What this aminodeoxychorismate lyase asks of a small helical binder

The target is aminodeoxychorismate lyase from Gammaproteobacteria, and its sequence is: MADALPIVYVNGIYQPKAEARISPFDRGFLFADAVYEVIPVFRSKAVLLDNHLIRLDNSLQELRIRNPHSKAEWISIIDTLILKNGGGDIGIYLQVSRGAEEGRDHFYPPNITPTVFAMATPIVASPKDTSGISVITLEDNRWLRCDIKSTSLLANIMVRQQARDAGADDAILIKDGVLTEAGSASVLTVESDTVITRPNSNQLLPGTTRAMVLELAAKAGIKCQDEIISEERLLAADEICLLSATKGIVPVIQIDGKAVGGGTPGPVWAKLYALYEDAKKR
The starting binder is: MTERERLRAEGEEIFERMMALNRRFFEEPDSASAEDSAEFQRLIDELMDILTKEELRELMEAYYDD

Computed backbone of the complex, before any changes:
């Protein structure tokens, strides 16, 4: 993983990353009382910017955190970070915590001012992004509001580490025998040339890349269905893909030590990948 | 030649120097030093002083569109 680029944003100030400071009384640090977004930028242009900002606002509303910036201000911050870090292919990370107080109380104070942090990180392609990755299945032990993009990511961190320890690239999560999502990505499957995705619910994040891919697939005449995907259905799928803002559409070629399809990227993935790659140039 | 055109030409020279450092952050991260980061910051601050955001965006778009 590449390091953050030199310039970050904290509470109205663009500054060198080494000079940035956050209060130890910030509730993001004390409680993970914060939400975040990762916005992919390709060729210095943000992708799905409006969708990401809408999701940020929804996450803030769900936690009753005041959105500290207007849409125009968020766009200006993102654009300025892109410019101040030299553009190119980068991920913009935005985080908004409820803010800092002078104690540590589960009840948050009234009139607290949110803390904003933003940074840019290079997006570095890996050969596995197109040749395919391996995954394992793990029990989903995350909380019940995974539809909120909160910084409460300990469960995600631990399942990705467990995947790495097993020699895999990520984990696909199963709750009560049913697929939810991956450790850091949405999941789609293919059955008989039909793309199948899990319906949105409180058990998974409403993915922006997922929405874009489904729209592209529909426009290209690829059949798409929203259905519950049992573990048995997942393991029998013709193709499996992980979807994320920074990696796009990544084929899964092995799950729990067994080949998916022929053990190579499948034809529906190849078509979706070409559509996605073309679309992100616009 | 207008003052705007003069500033644009000066900015293009600084832009090339800044982008040479930026390539090191992406391509050779182990060779990037704290002094490289400090120089990058000086160059981008200077660019933002003499170029408009739109001019800088135009330079970046041209740089990456090859």
């Amino acid at each position: 993983m590449a390091d953050a680029l030199p310039i970050v944003y904290v509470n109205g100030i663009y500054q060198p990353k080494a000079e940035a400071r956050i209060s130890p009384f910030d509730r993001g640090f004390l409680f993970a009382d914060a939400v975040y977004e990762v916005i992919p930028v390709f060729r210095s242009k943000a992708v799905l910017l409006d969708n990401h900002l809408i999701r940020l606002d929804n996450s803030l509303q769900e936690l009753r955190i005041r959105n500290p910036h207007s849409k125009a201000e968020w766009i200006s911050i993102i654009d300025t970070l892109i410019l101040k870090n030299g553009g190119g292919d980068i991920g913009i990370y935005l985080q908004v915590s409820r803010g800092a107080e002078e104690g540590r109380d589960h009840f948050y104070p009234p009139n607290i001012t949110p803390t904003v942090f933003a940074m840019a990180t290079p997006i570095v392609a890996s050969p596995k992004d197109t040749s395919g990755i391996s995954v394992i299945t793990l029990e989903d032990n995350r909380w019940l509001r995974c539809d909120i993009k909160s910084t409460s990511l300990l469960a995600n961190i631990m399942v990705r580490q467990q995947a790495r320890d097993a020699g895999a690239d990520d984990a696909i999560l199963i709750k009560d025998g049913v697929l939810t999502e991956a450790g850091s990505a949405s999941v789609l499957t293919v059955e008989s040339d039909t793309v199948i995705t899990r319906p949105n619910s409180n058990q998974l994040l409403p993915g922006t890349t997922r929405a874009m891919v489904l729209e592209l697939a529909a426009k290209a005449g690829i059949k798409c269905q929203d259905e519950i995907i049992s573990e048995e259905r997942l393991l029998a799928a013709d193709e499996i893909c992980l979807l994320s803002a920074t990696k796009g559409i990544v084929p899964v070629i092995q799950i729990d030590g067994k080949a998916v399809g022929g053990g190579t990227p499948g034809p529906v993935w190849a078509k979706l990948y070409a559509l996605y790659e073309d679309a992100k140039k616009r | 030649m207008t003052e705007r055109e003069r500033l644009r030409a000066e900015g293009e020279e600084i832009f090339e120097r800044m982008m040479a450092l930026n390539r090191r952050f992406f391509e050779e991260p182990d060779s990037a030093s704290a002094e490289d980061s400090a120089e990058f910051q000086r160059l981008i601050d200077e660019l933002m002083d003499i170029l408009t955001k739109e001019e800088l965006r135009e330079l970046m778009e041209a740089y990456y569109d090859d």
The structures and the outcomes below all come from a structure prediction model's scoring of the interface, and no experiment has confirmed any of them.

Trial 1: what happens when K53L and L56F, both on the binder's helix 3, put two greasy side chains where one was charged?
Result: the pair is less likely to bind, by the model, and the current lead stays as it is. Neither version of the binder settles into a trustworthy position on the target, so the contacts cannot explain the drop.

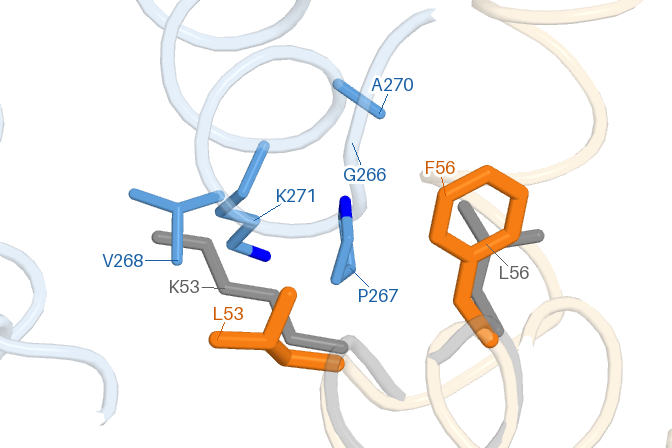
Close-up of K53L and L56F, with old side chains gray, new ones orange and target residues such as P267 and K271 blue, the old binder laid onto the new pose. The close-ups each come from a single predicted structure, whose polar contacts are dashed; the text follows the consensus of the predictions, so the two can differ.

Trial 2: can the binder trade aromatic rings for smaller side chains, with F40N on helix 2 and Y64I on helix 3?
Result: by the model, binding becomes less likely, and neither change is kept. The placement is still unreliable before and after, so no contact accounts for this.

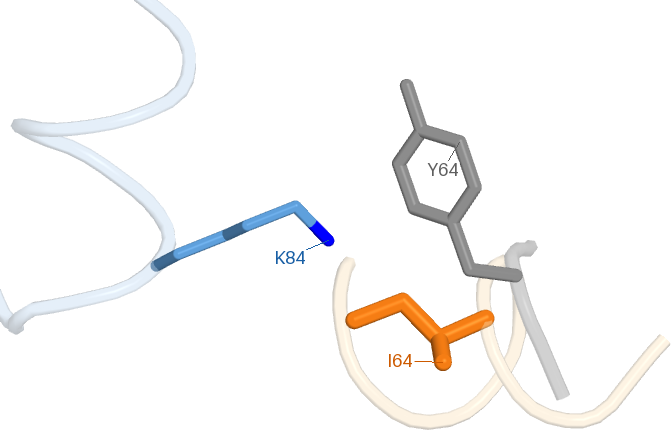
Close-up of Y64I near target K84, the old binder laid onto the new pose.

Trial 3: what do N22G on helix 1 and S37W on helix 2 do, one removing a side chain and the other adding a very large one?
Result: this version too is less likely to bind, by the model, and the current lead is unchanged. Again there is no dependable interface to read a reason from.

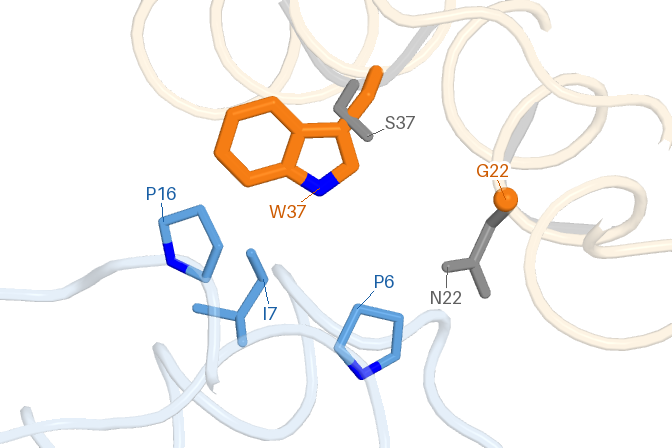
Close-up of N22G and S37W near target P6, I7 and P16, the old binder laid onto the new pose.

Trial 4: what if N22R gives helix 1 a long positive side chain while M60Q gives helix 3 a polar one?
Result: the design is far more likely to bind, by the model, and both changes enter the current lead. A clear interface now appears. Binder R22 packs against target L5 and hydrogen-bonds to the backbone of N85 and G87, while binder Q60 hydrogen-bonds to the backbone of L83 and packs against L83 and G86. Probably it helps that both side chains are long enough to pack and polar enough to bond with exposed backbone.

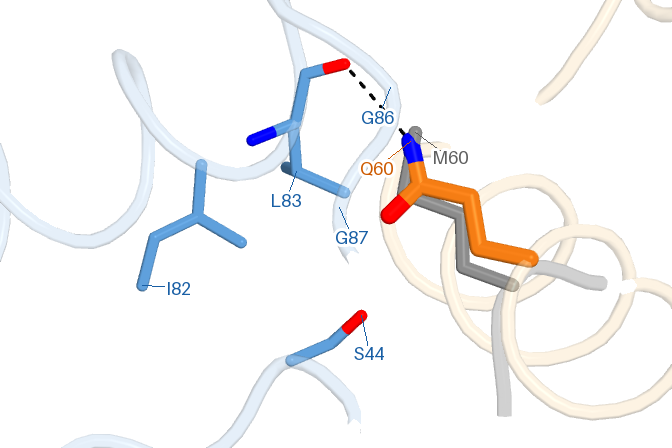
Close-up of M60Q near target L83, G86 and G87.

Trial 5: does the binder still hold if R22V shortens that arginine and Y64Q replaces the tyrosine near the end of helix 3?
Result: it is far less likely to bind, by the model, and the current lead keeps R22 and Y64. That tyrosine had hydrogen-bonded to the backbone of target G86 and G87 and packed on G87 and G88. With both changes, the reliable placement is gone. Valine's side chain cannot hydrogen-bond, which may be part of the reason, but the two losses are not separated.

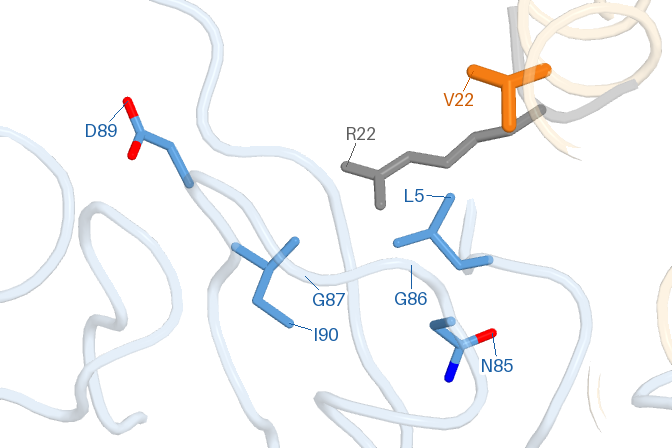
Close-up of R22V near target L5, N85 and G87, the variant laid onto the earlier design's pose.

Trial 6: is an extra hydroxyl useful on helix 1, as F15Y, when K53L comes with it on helix 3?
Result: the model rates this version less likely to bind, and both changes are dropped. Binder Y15 swaps packing on target G86 for a hydrogen bond to its backbone. Meanwhile L53 only grazes target L83, where K53 had packed, and Q60 loses its bond to the L83 backbone while gaining packing on G87. The weaker hold around L83 may outweigh the new bond.

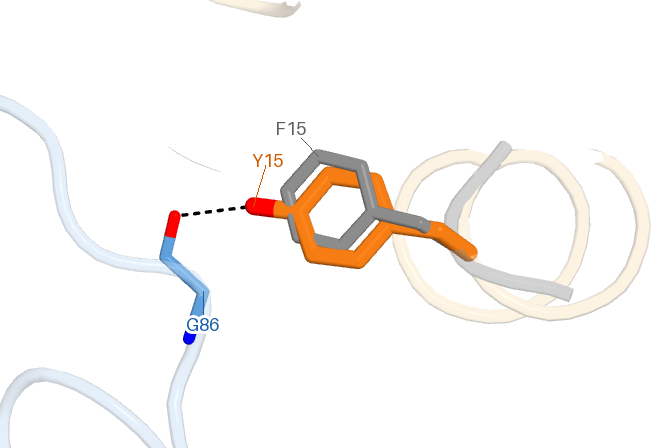
Close-up of F15Y near target G86.

Trial 7: how does the interface take charge, with F25D on helix 1 and Q60R on helix 3?
Result: badly; binding is far less likely, by the model, and the current lead stands. Binder F25 had packed on target P6, and Q60 had held L83 and G86. Neither replacement finds a dependable place. A charged aspartate is likely a poor match for nonpolar P6, though Q60R may share the blame.

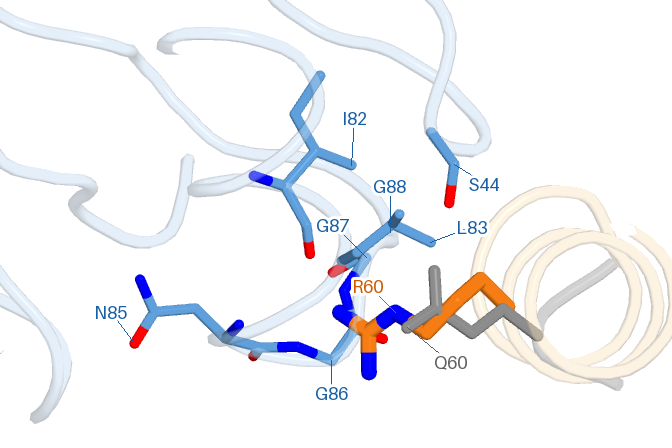
Close-up of Q60R near target L83, G86 and G87, the variant laid onto the earlier design's pose.

Trial 8: what follows from F40N and D45R on helix 2 together with K53Y on helix 3?
Result: this combination is far less likely to bind, by the model, and none of it is kept. Binder F40 had packed on target P6, I7 and N85, D45 had lightly touched K84, and K53 had packed on L83; all of that is lost. Asparagine offers little greasy surface, and R45 would bring positive charge towards positive K84, so either could contribute.

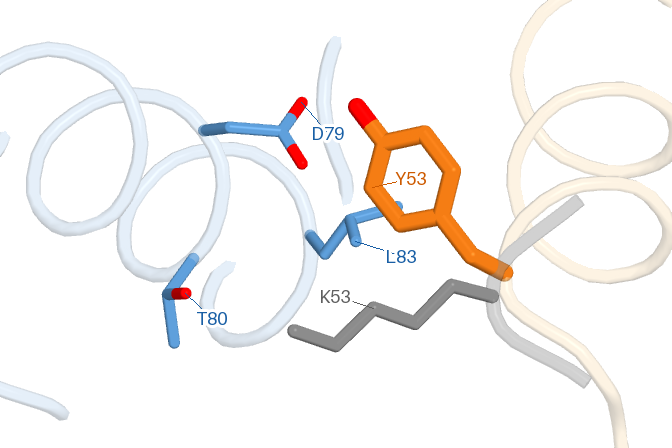
Close-up of K53Y near target D79, T80 and L83, the variant laid onto the earlier design's pose.

Trial 9: target K84 is positive, so do two negative side chains on helix 2, I44E and M48E, suit it?
Result: no, the pair is far less likely to bind, by the model, and I44 and M48 remain. Both had packed on K84, and with the glutamates no reliable interface is left. Perhaps nonpolar contact along the lysine's chain matters more here than opposite charge.

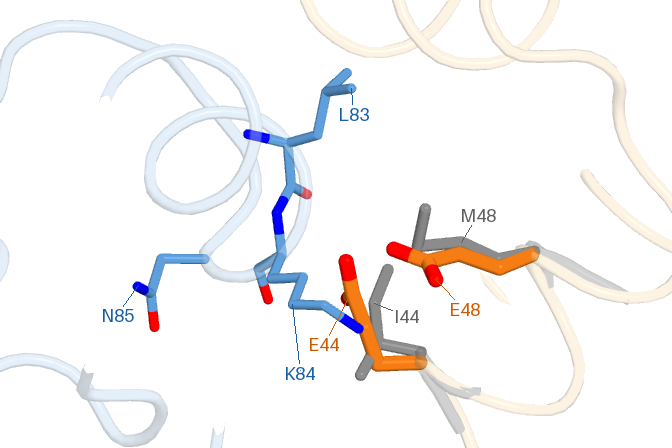
Close-up of I44E and M48E near target L83, K84 and N85, the variant laid onto the earlier design's pose.

Trial 10: what if helix 2 gains an aromatic ring through Q41F and loses bulk through I44A?
Result: the design is more likely to bind, by the model, and the current lead takes both. Binder Q41 had packed on target I7 and P16; F41 covers Y14 and Q15 as well. A44 still packs on K84 despite its size. K53 gains a hydrogen bond to T80, while M48 lets go of K84. The broad, greasy ring is a plausible source of the gain.

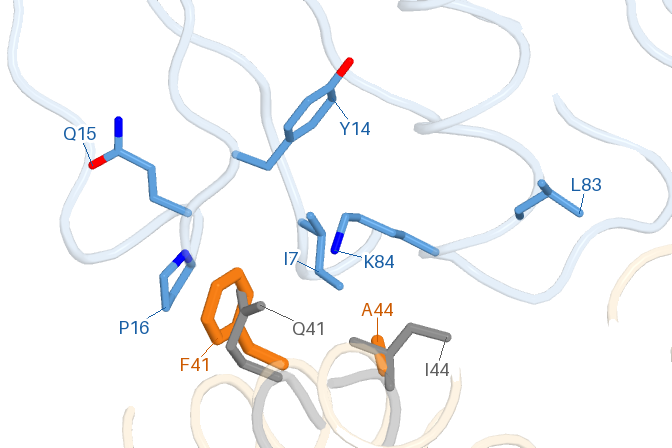
Close-up of Q41F and I44A near target I7, Y14, P16 and K84.

Trial 11: does polarity serve as well at one site and greasiness at another, with F41Q on helix 2 and Q60M on helix 3?
Result: by the model, this binder is less likely to bind, and F41 and Q60 stay. The whole binder sits differently, so contacts cannot be compared one for one. Q41 now hydrogen-bonds to target Y14 and S76, while M60 packs on S44 and L83 without Q60's bond to the L83 backbone. New polar bonds evidently do not make up for what the earlier pose offered.

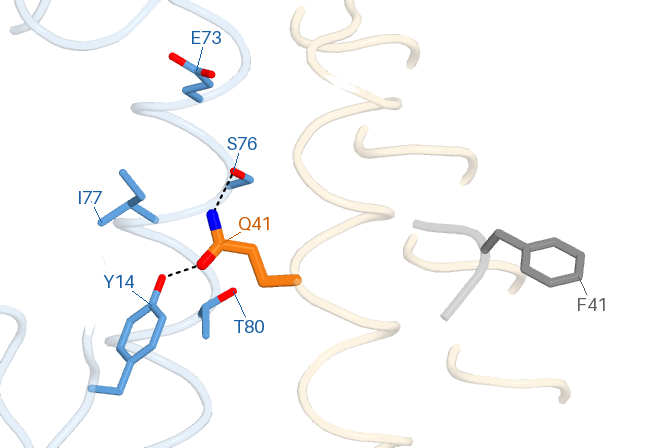
Close-up of F41Q near target Y14, S76 and T80, the old binder laid onto the new pose.

Trial 12: what do S37Y and M48L, both on helix 2, bring?
Result: together they make binding more likely, by the model, and both are carried forward. Binder S37 had only brushed target P6 and K17, whereas Y37 packs on both. L48 packs on K84, where M48 had made slight contact. Larger nonpolar surface at these spots probably helps.

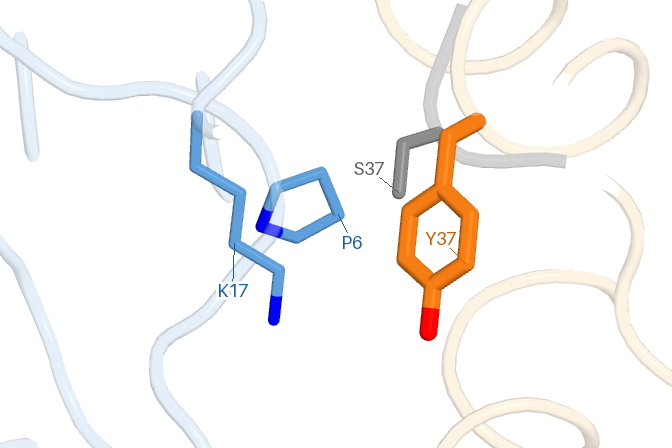
Close-up of S37Y near target P6 and K17.

Trial 13: can the binder shed charge and a hydroxyl, with E16A on helix 1, D45N on helix 2 and Y64F on helix 3?
Result: yes, it is more likely to bind, by the model, and all three changes join the current lead. Position 16 has no steady contact either way. N45 replaces a salt bridge to target K84 with a hydrogen bond, and F64 keeps its packing on G87 and G88 but gives up bonds to the backbone of G86 and G87. Q60 adds packing on G87, while F15 loses G86 and K53 loses T80. The contacts are too mixed to explain the gain.

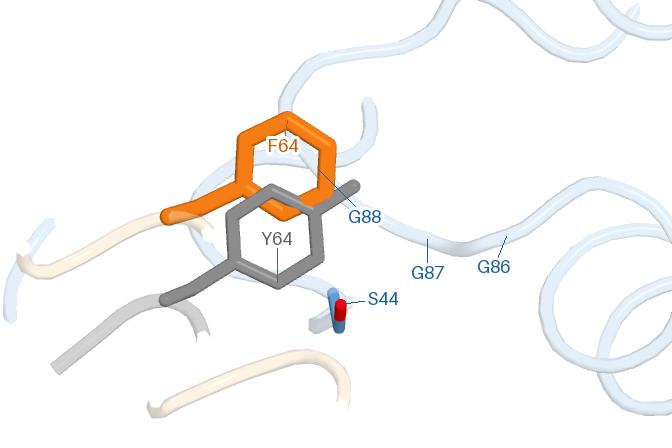
Close-up of Y64F near target G86, G87 and G88.

Trial 14: is there room for a much bigger ring at N45W on helix 2, with K53L on helix 3?
Result: the model finds this far less likely to bind, and the current lead keeps N45 and K53. W45 does pack on target I7, Y14 and K84, and the backbone of binder A44 bonds to K84. But L48 leaves K84, R57 loses its salt bridge with D79, and both L53 and Q60 have a poorer hold on L83. The bulky ring may be displacing its neighbours.

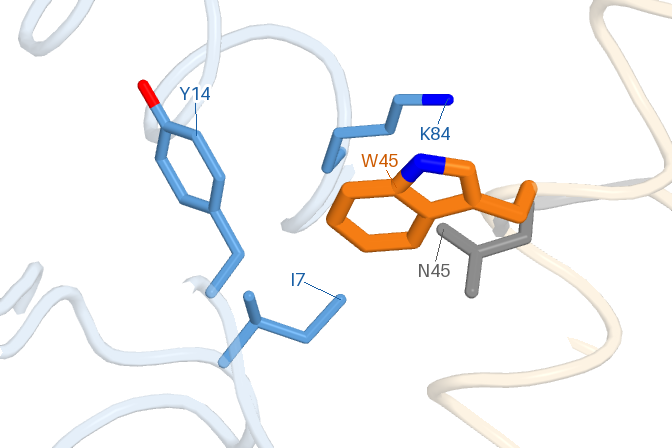
Close-up of N45W near target I7, Y14 and K84.

Trial 15: what happens with M18Q on helix 1 and D30G in a loop?
Result: this design is more likely to bind, by the model, and both changes are kept. Binder M18 had lightly touched target K84, N85 and G86; Q18 hydrogen-bonds to the backbone of K84. Position 30 has no steady contact before or after, and Y37 gains a hydrogen bond to K17. The polar amide at 18 is a likely contributor.

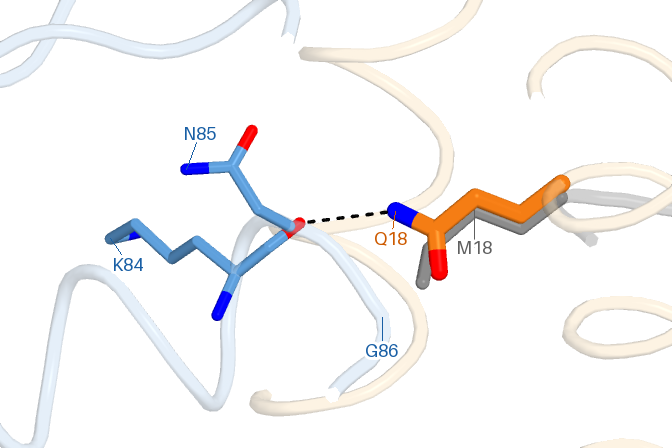
Close-up of M18Q near target K84, N85 and G86.

Trial 16: could F25Y on helix 1 and L48D on helix 2 add useful polarity?
Result: the two together are less likely to bind, by the model, and neither is adopted. Y25 loses the packing on target P6. D48 forms a salt bridge with K84 in place of packing, yet F26 loses V124 and N45 its bond to K84. One charge pair seems not to repay the lost contacts.

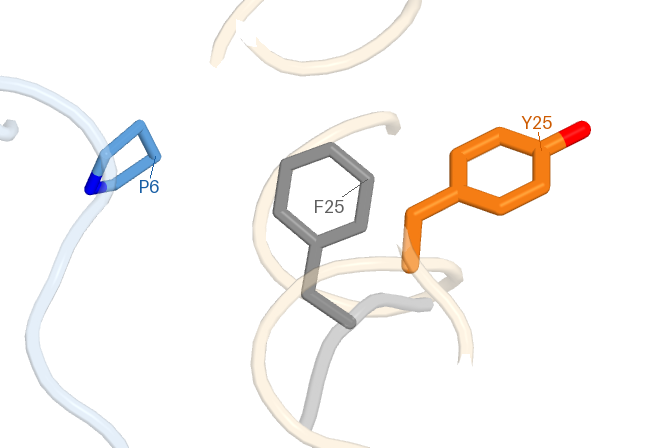
Close-up of F25Y near target P6.

Trial 17: what do F40Y on helix 2 and E61P on helix 3 do?
Result: binding is far less likely, by the model, and the current lead stays put. Y40 keeps F40's packing on target P6, I7 and N85 and adds a bond to the N85 backbone. P61 only skims R43 and S44, losing E61's hydrogen bond to S44. Proline tends to disrupt helices, so it is the likelier culprit, though the pair is not separated.

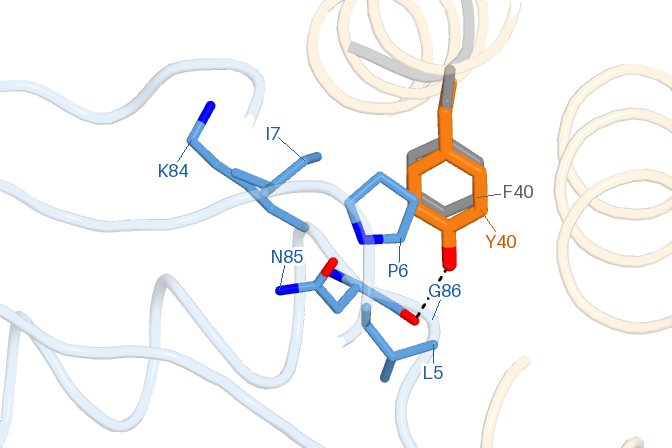
Close-up of F40Y near target P6, I7 and N85.

The best design overall is therefore the one reached in trial 15, far more likely to bind than the starting binder, by the model: MTERERLRAEGEEIFARQMALRRRFFEEPGSASAEDYAEFFRLANELLDILTKEELRELQEAYFDD

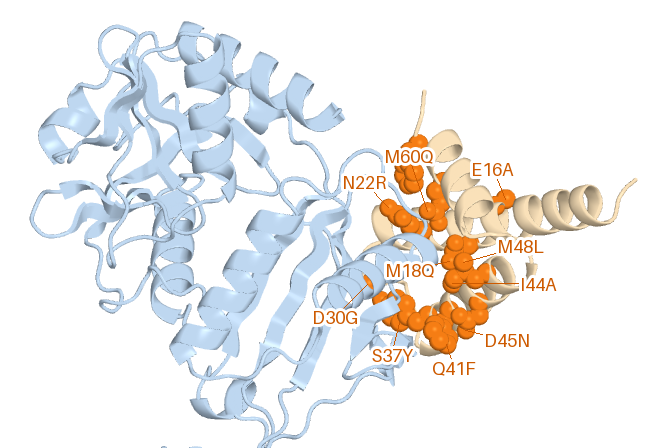
The whole final complex, with the target pale blue, the binder pale orange and the side chains that differ from the start shown as orange spheres.

What does this target want from a binder? Every trial joined at least two changes, so these lessons are what the predictions favor, not proven effects of single residues.

On helix 1, they favor R22 and Q18, whose side chains bond to the target's backbone around K84 to G87, and a plain phenylalanine at 25 against P6; both replacements tried there came with losses. On helix 2, they favor aromatic rings at 37, 40 and 41, over P6, I7 and the Y14 to K17 stretch. Beside K84, small or nonpolar side chains at 44 and 48 do better than acids, even though D48 forms a salt bridge, and a modest asparagine at 45 fares better than tryptophan. On helix 3, they favor Q60, which both bonds to and packs on the L83 to G87 stretch, along with K53 on L83, E61 on S44 and F64 on the glycines G87 and G88.

What is best avoided? Charge at 25 or 60, acids at 44 and 48, an oversized ring at 45, and proline at 61 all appear in versions predicted to do worse. A new hydrogen bond or salt bridge is no guarantee either: several versions gained one and still fell behind, often while losing packing elsewhere.